The target is a DUF86 domain-containing protein from the Parcubacteria group.

Target sequence: MKQNLFMKDDRVYLEHILEAIEKIEKYIKHADDFEDFLKKDMVADAVIRELEIIGEASNNISKKFQDENPDIPWRQIIGIRNTLIHEYFGVNKNVVWETCQYDLKPLKKIVKSLLE

Starting binder sequence: SEEEERKKALREKLKGKINELLAEMQEIVKEFSNSAEEYREFQRLNSQALRYYREFLKAGGDSPDDEKEDEELINQIVEVGKQYRQKRREAQQ

Folding the sequences together gives this model.
């Protein structure tokens, strides 16, 4: 019996983050650009759901693990849902699009390096 | 074009800022002390490097040269982070 199931749980959440990023990468390919993304509600909804999964999984990662890994932007990742919803009508699709274009690849590389 | 030159100049400026932050982070790894001050400073530098990197991506395009440069720069940021993590883990027992 492993005495540190706590560390095992952290890795599972990291794996969930990686899987969610990979799904977003697949989904976003169905939108040619931001204007097309605005028209495709099903793609946007799928992406938003996976971003929420990333935030929730990150929030479940232990404080100890977070403190041991200062090169991860934990506040940004955990707060990703709040960042997306900060606008007047709920979800800001421009923020969703920019997150997908500029934030996920760096995060993916960092998460992969943690799972090594 | 003037727009292409402006974007290229912005990318070079941002890359310069990232390289300065990388040098500071590399020095922390080299002179590793495991102090709380060092931890907070590394976290600050790394967060700032990732914020500049985001702007670096926004200033670029889809050309193979830009994509190669993007990949090379993020690999450097991730690698120094990995090195610092490794130093901390070794010190924590």
């Amino acid at each position: 019996m492993k005495q540190n199931l706590f560390m095992k749980d952290d890795r599972v959440y990291l794996e969930h983050i990686l899987e969610a990023i990979e799904k977003i990468e697949k989904y976003i390919k169905h939108a040619d650009d931001f204007e097309d993304f605005l028209k495709k509600d099903m793609v946007a909804d799928a992406v938003i759901r996976e971003l929420e999964i990333i935030g929730e999984a990150s929030n479940n990662i232990s404080k100890k693990f977070q403190d041991e890994n200062p090169d991860i932007p934990w506040r940004q990742i955990i707060g990703i849902r709040n960042t997306l919803i900060h606008e007047y009508f709920g979800v800001n699709k421009n923020v969703v699009w920019e997150t997908c274009q500029y934030d996920l690849k760096p995060l993916k590389k960092i998460v992969k390096s943690l799972l090594e | 074009s003037e727009e292409e030159e402006r974007k290229k100049a912005l990318r070079e400026k941002l890359k310069g800022k990232i390289n300065e932050l990388l040098a500071e982070m590399q020095e922390i790894v080299k002179e590793f002390s495991n102090s709380a001050e060092e931890y907070r400073e590394f976290q600050r530098l790394n967060s700032q490097a990732l914020r500049y990197y985001r702007e670096f991506l926004k200033a670029g395009g889809d050309s193979p040269d830009d994509e190669k440069e993007d990949e090379e720069l993020i690999n450097q940021i991730v690698e120094v982070g990995k090195q610092y993590r490794q130093k901390r883990r070794e010190a924590q027992q």

All structures and binding effects described here are inferred by computation, not observed in experiments.

## Design 1: G81H and R88H

Both mutations lie on binder helix 3, where G81 only grazes the target's D71 and R88 hydrogen-bonds to the backbone of the target's D67. The calculation strongly disfavors the pair, and the binder has no reliable placement. Histidine may crowd the space beside position 81 or fall short of the backbone that arginine reaches.

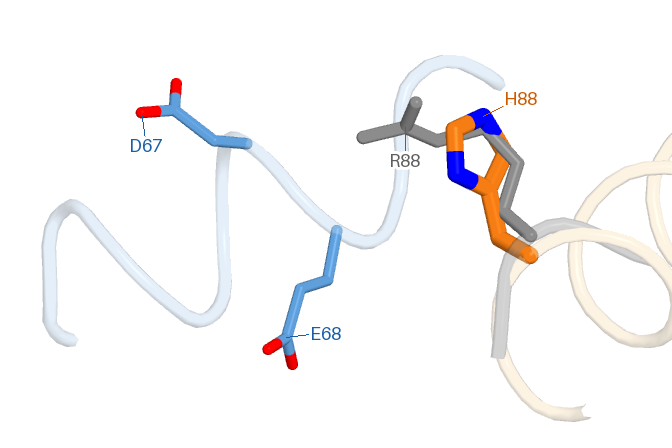
R88H laid onto the parent pose near target D67 and E68, with the old side chain gray, the new one orange and target residues blue. Here and below, any dashes link polar atoms that lie close in one sampled model; only those that persist from model to model count as bonds in the text.

## Design 2: N46Q and L57G

On binder helix 2, N46 rests against the target's D71 and hydrogen-bonds to its backbone, while L57 lies against the target's Y102. This design is disfavored. Q46 keeps the asparagine's contacts, but G57 hardly meets the tyrosine. Elsewhere, binder V78 gains contact with target I110, while binder R54 stops packing against target D103 and binder K82 loses its salt bridge to target E116. Uncovering the tyrosine is a plausible cost, though neither mutation is tested alone.

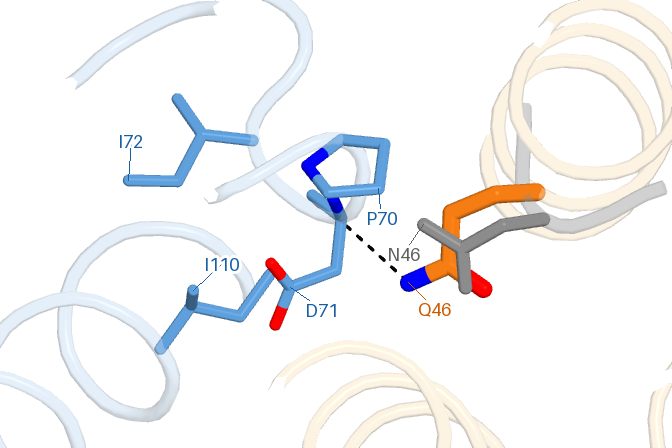
N46Q beside target P70, D71, I72 and I110.

## Design 3: E71W

The binder's E71, on helix 3, forms a salt bridge with the target's K109. Tryptophan here is disfavored by the calculation. It leans on target K105, which also picks up a salt bridge from binder D70. An acid probably suits this lysine-rich edge better than a bulky, uncharged ring.

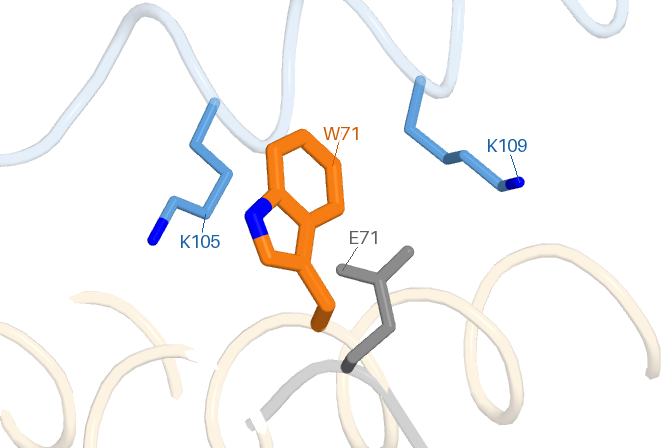
E71W with target K105 and K109.

## Design 4: R88G and R89Q

These neighboring helix 3 arginines donate hydrogen bonds to the target, R88 to the D67 backbone and R89 to N69. The calculation disfavors replacing them. Neither new residue keeps a stable contact, suggesting that long, positive side chains help span the gap to this acidic stretch. Glycine may also weaken the helix.

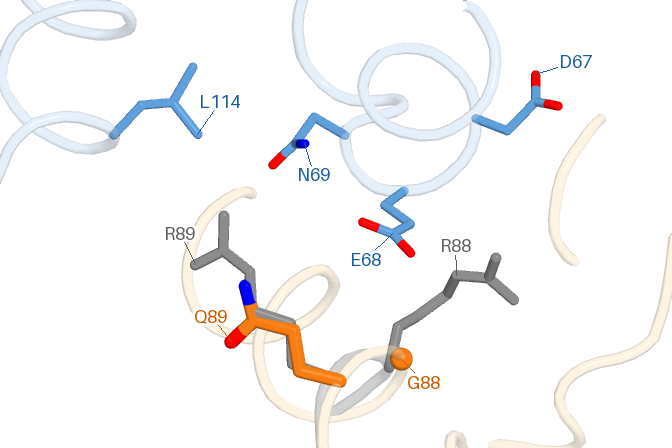
R88G and R89Q near target D67, E68, N69 and L114.

## Design 5: Y53M and K58R

On helix 2, binder Y53 sits against target P106, and binder K58 pairs with target E98 while lying along Y102. The combination is disfavored. R58 reproduces the lysine's contacts, but M53 has no lasting hold on the target, and binder I74 gains contact with target K105. Aromatic rings pack well against proline, so the missing tyrosine is the likelier cause, although it is not isolated.

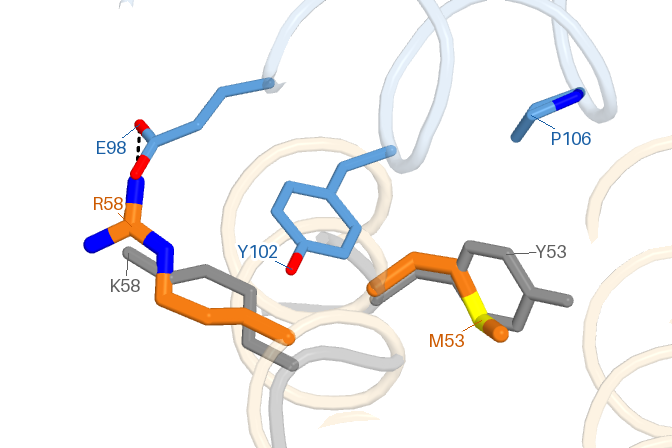
K58R and Y53M with target E98, Y102 and P106.

## Design 6: L57F and E71D

Binder L57 contacts the target's Y102, and binder E71 pairs with the target's K109. The calculation weighs heavily against this design and finds no dependable binding mode. A rigid phenyl ring might fit poorly beside the tyrosine, or the shorter acid might miss its partner; this design cannot distinguish the two.

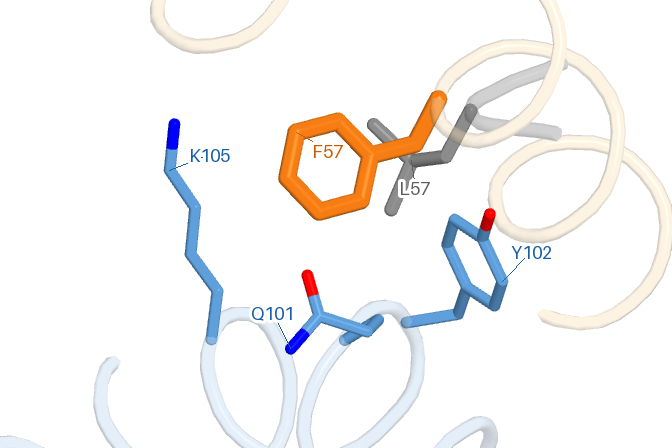
L57F near target Q101, Y102 and K105.

## Design 7: K82R and R85T

On helix 3, binder K82 forms a salt bridge with target E116. Binder R85 nestles among target N69, D71 and L114, pairing with D71 and hydrogen-bonding to S113. The double mutation is strongly disfavored, leaving the pose uncertain. K82R conserves charge, whereas threonine lacks both the charge and the reach of arginine, which makes R85T the natural suspect.

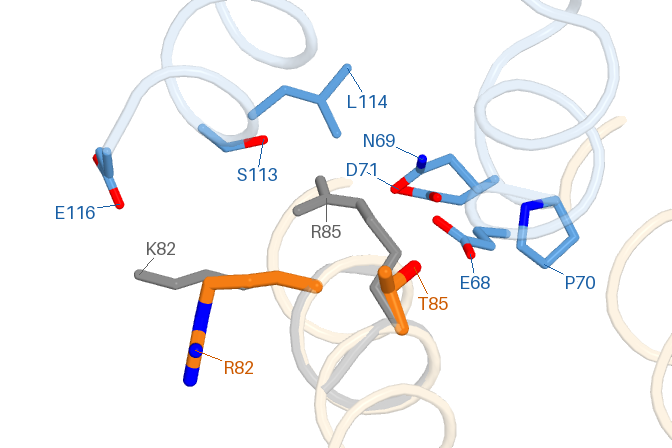
R85T and K82R laid onto the parent pose near target N69, D71, S113, L114 and E116.

## Design 8: L57Q

Binder L57 offers the target's Y102 a purely nonpolar contact. Glutamine is favored by the calculation, and L57Q enters the parent sequence. Q57 still lies against the tyrosine and adds a hydrogen bond to its backbone. It appears to supply enough length to cover the ring and a polar tip to meet the main chain, a combination that glycine, leucine and phenylalanine lack.

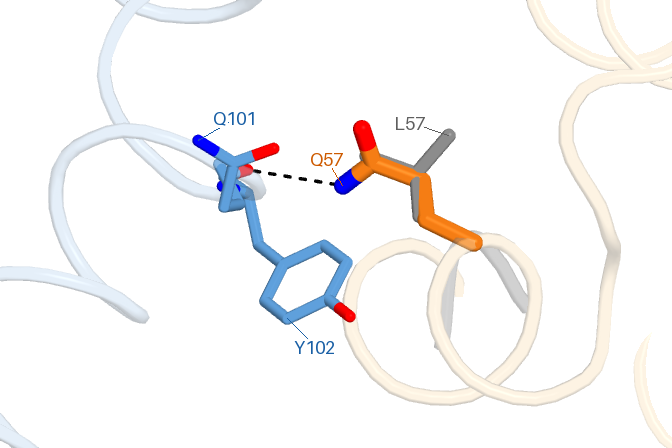
L57Q beside target Q101 and Y102.

## Design 9: Q43E and R85K

Binder Q43, on helix 2, rests on target P70, while R85 links the target's D71 loop to S113 and L114. These substitutions are strongly disfavored, and no trustworthy complex emerges. Lysine keeps the charge but lacks arginine's broad, flat hydrogen-bonding group, and E43 brings negative charge toward an already acidic surface. Either could be responsible.

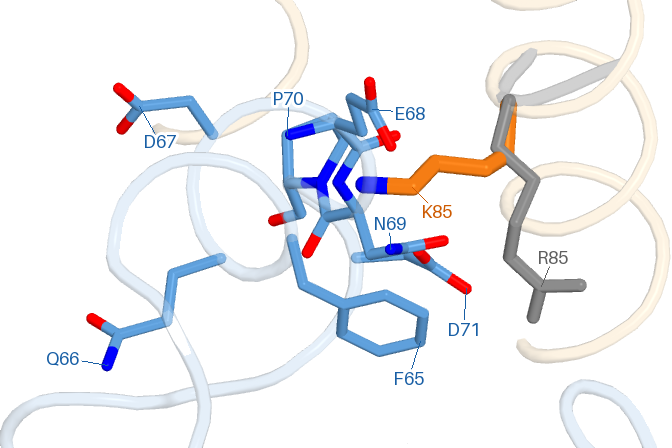
R85K laid onto the parent pose near target D67, E68, N69, P70 and D71.

## Design 10: V78A

The binder's V78, midway along helix 3, presses against the target's K109. The calculation disfavors alanine by a wide margin. A78 still touches the lysine, and binder R89 loses its hydrogen bond to target N69. The contacts alone hardly explain so large an effect, but valine's extra bulk may help seat the helix.

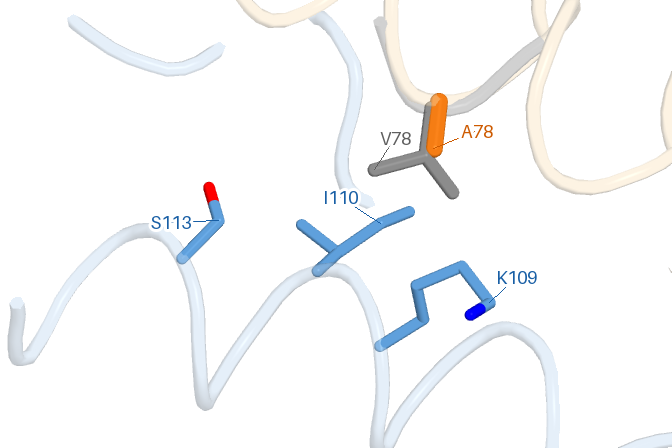
V78A with target K109, I110 and S113.

## Design 11: Y39K and I74L

Binder Y39, on helix 2, contacts target D67 and P70 and hydrogen-bonds to the D67 backbone. Binder I74, on helix 3, lies against target P106 and K109. The pair is favored, and both mutations join L57Q in the parent sequence. K39 keeps the packing and trades the hydrogen bond for a salt bridge with D67, while L74 extends its contacts to target K105. Better charge matching and broader nonpolar contact may both help, but their shares are unknown.

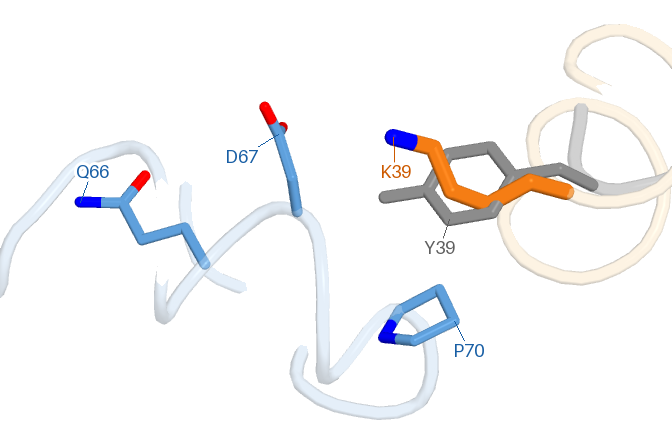
Y39K beside target Q66, D67 and P70.

## Design 12: V78S

In the updated parent sequence, binder V78 still leans on target K109. Serine is disfavored by the calculation, even though it keeps that contact. Taken with alanine, this suggests that a small side chain is insufficient against the hydrocarbon stretch of the lysine.

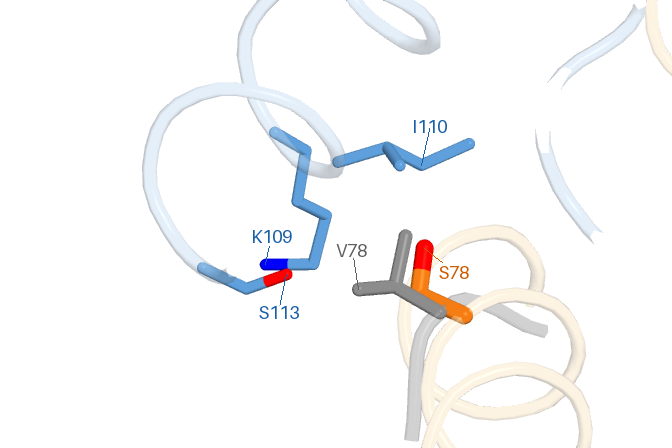
V78S with target K109, I110 and S113.

## Design 13: E71D

Binder E71 now makes only glancing contact with target K109. The calculation is indifferent to aspartate, and the parent sequence stays as it is. The new side chain forms a salt bridge with target K105, so either acid seems acceptable here. That points toward L57F as the difficulty in design 6, although the background has since changed.

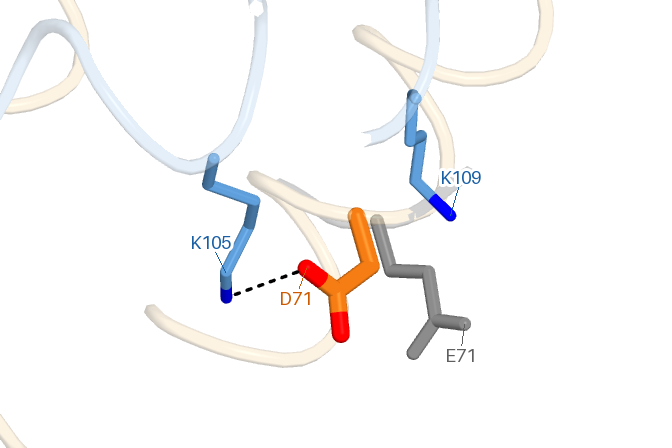
E71D with target K105 and K109.

## Design 14: N75D

On helix 3, binder N75 hydrogen-bonds to target K109. The mutation is neither favored nor disfavored and is not carried forward. D75 turns the contact into a salt bridge, whose attraction may be offset by the cost of drawing charged groups away from water.

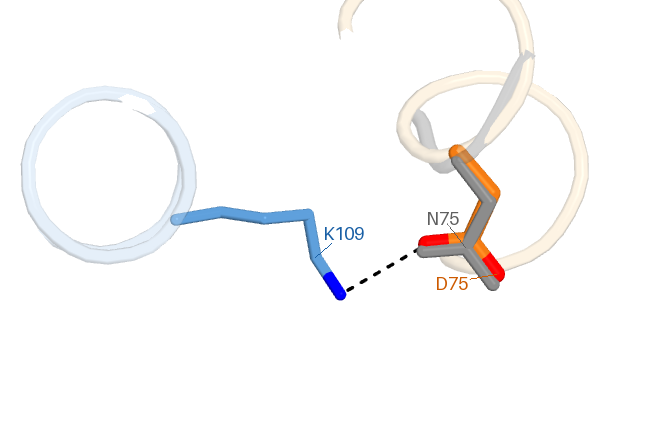
N75D facing target K109.

## Design 15: R85M

This mutation changes only binder R85, which pairs with target D71, hydrogen-bonds to S113 and packs against N69 and L114. Methionine is strongly disfavored, with no convincing placement of the binder. It preserves a long chain but cannot replace the polar interactions. Together with the threonine and lysine designs, this suggests that the site needs arginine's reach, charge and hydrogen bonding at once.

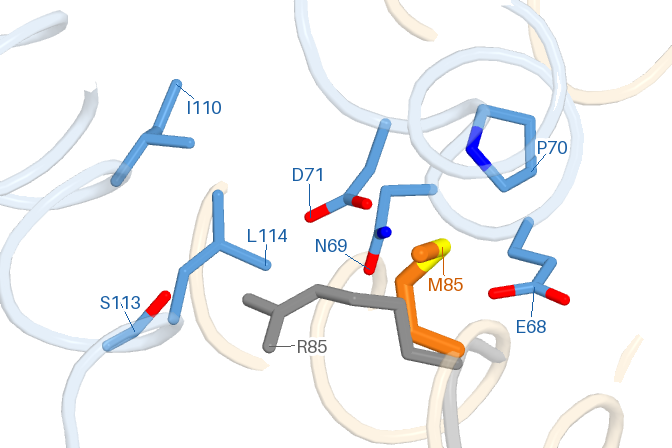
R85M laid onto the parent pose near target N69, D71, S113 and L114.

## Design 16: E20A

Binder E20 belongs to helix 1 and has no persistent contact with the target. Alanine leaves the calculation essentially unchanged and is not kept. It makes no contact either, as expected for a position away from the interface.

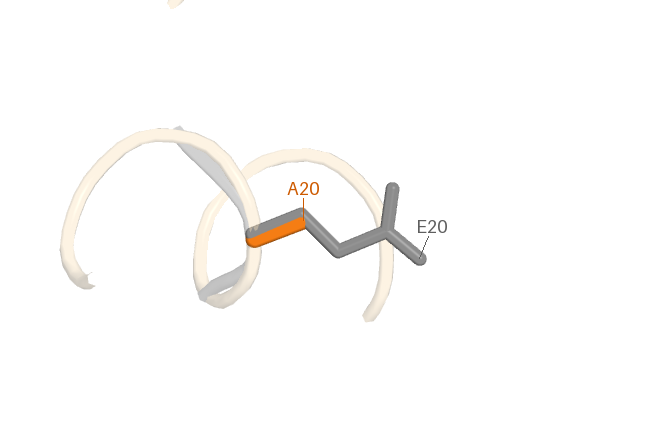
E20A, with no target residue close enough to draw.

## Design 17: R88F

Binder R88 hydrogen-bonds to the target's D67 backbone and, in this parent sequence, also rests on P70. The calculation strongly disfavors phenylalanine. F88 keeps the proline contact but cannot make the hydrogen bond, and binder K39 loses its salt bridge to D67 as well. In line with the histidine and glycine designs, a long, positive donor seems to matter more than packing alone.

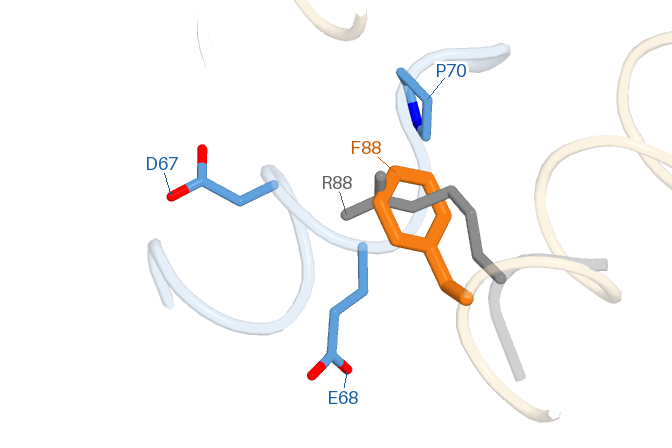
R88F near target D67, E68 and P70.

## Design 18: Q43H and L50V

On helix 2, binder Q43 and L50 cover target P70 and P73, respectively. This design is heavily disfavored, and its binding mode is unresolved. Valine may be too short to reach P73, or histidine may fit awkwardly over P70; neither is tested separately.

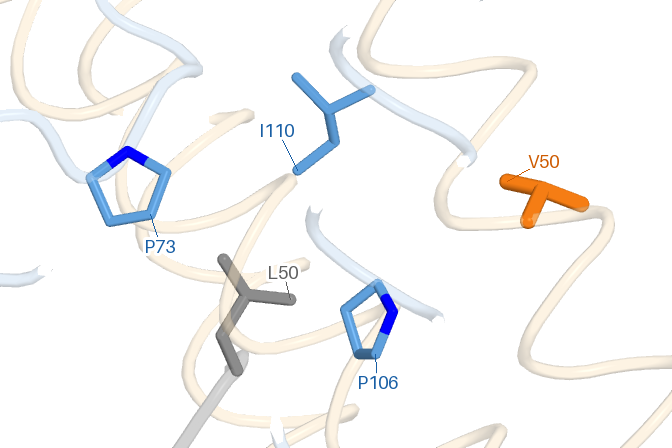
L50V laid onto the parent pose near target P73, P106 and I110.

## The final sequence and the target's preferences

The best design is design 11, carrying Y39K, L57Q and I74L. The calculation favors it strongly over the starting binder and models its interface with confidence.

Final binder sequence: SEEEERKKALREKLKGKINELLAEMQEIVKEFSNSAEEKREFQRLNSQALRYYREFQKAGGDSPDDEKEDEELLNQIVEVGKQYRQKRREAQQ

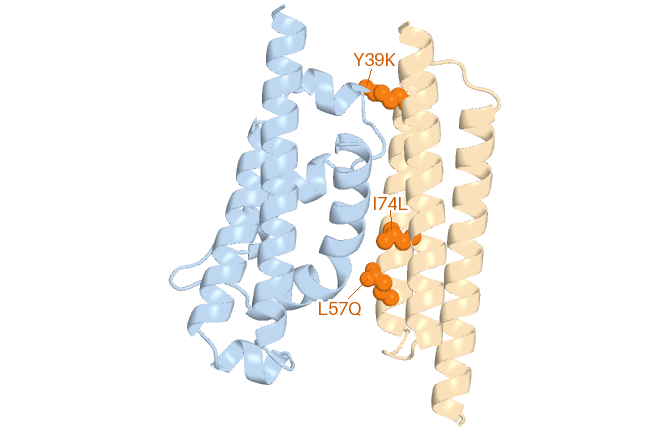
The final complex, with the target pale blue, the binder pale orange and the side chains that differ from the start as orange spheres.

The predictions favor a binder whose helices 2 and 3 present positive side chains to the target's acidic patches. The clearest preferences are for binder R85, between target D71 and S113, and binder R88, at the target's D67 backbone. Binder K39 pairs with target D67, K82 with E116, K58 with E98, and R54 with E98 and D103, although these are not tested individually.

Between those charges, the modelled interface relies on snug packing. Binder Q43 and Y84 cover target P70, L50 covers P73, and Y53 and L74 meet P106, while binder F42 and N46 lie against target D71, N46 hydrogen-bonding to its backbone. Binder position 78 prefers valine to smaller residues against target K109. At binder position 57, glutamine is favored beside target Y102, though the final model retains its packing without the backbone hydrogen bond.

The binder tolerates either acid at position 71, and asparagine or aspartate at 75. The predictions argue against replacing R85 or R88, shrinking V78 or putting tryptophan at 71 and, less certainly, against glycine or phenylalanine at 57 and changes to the residues that cover the target's prolines at 43, 50 and 53.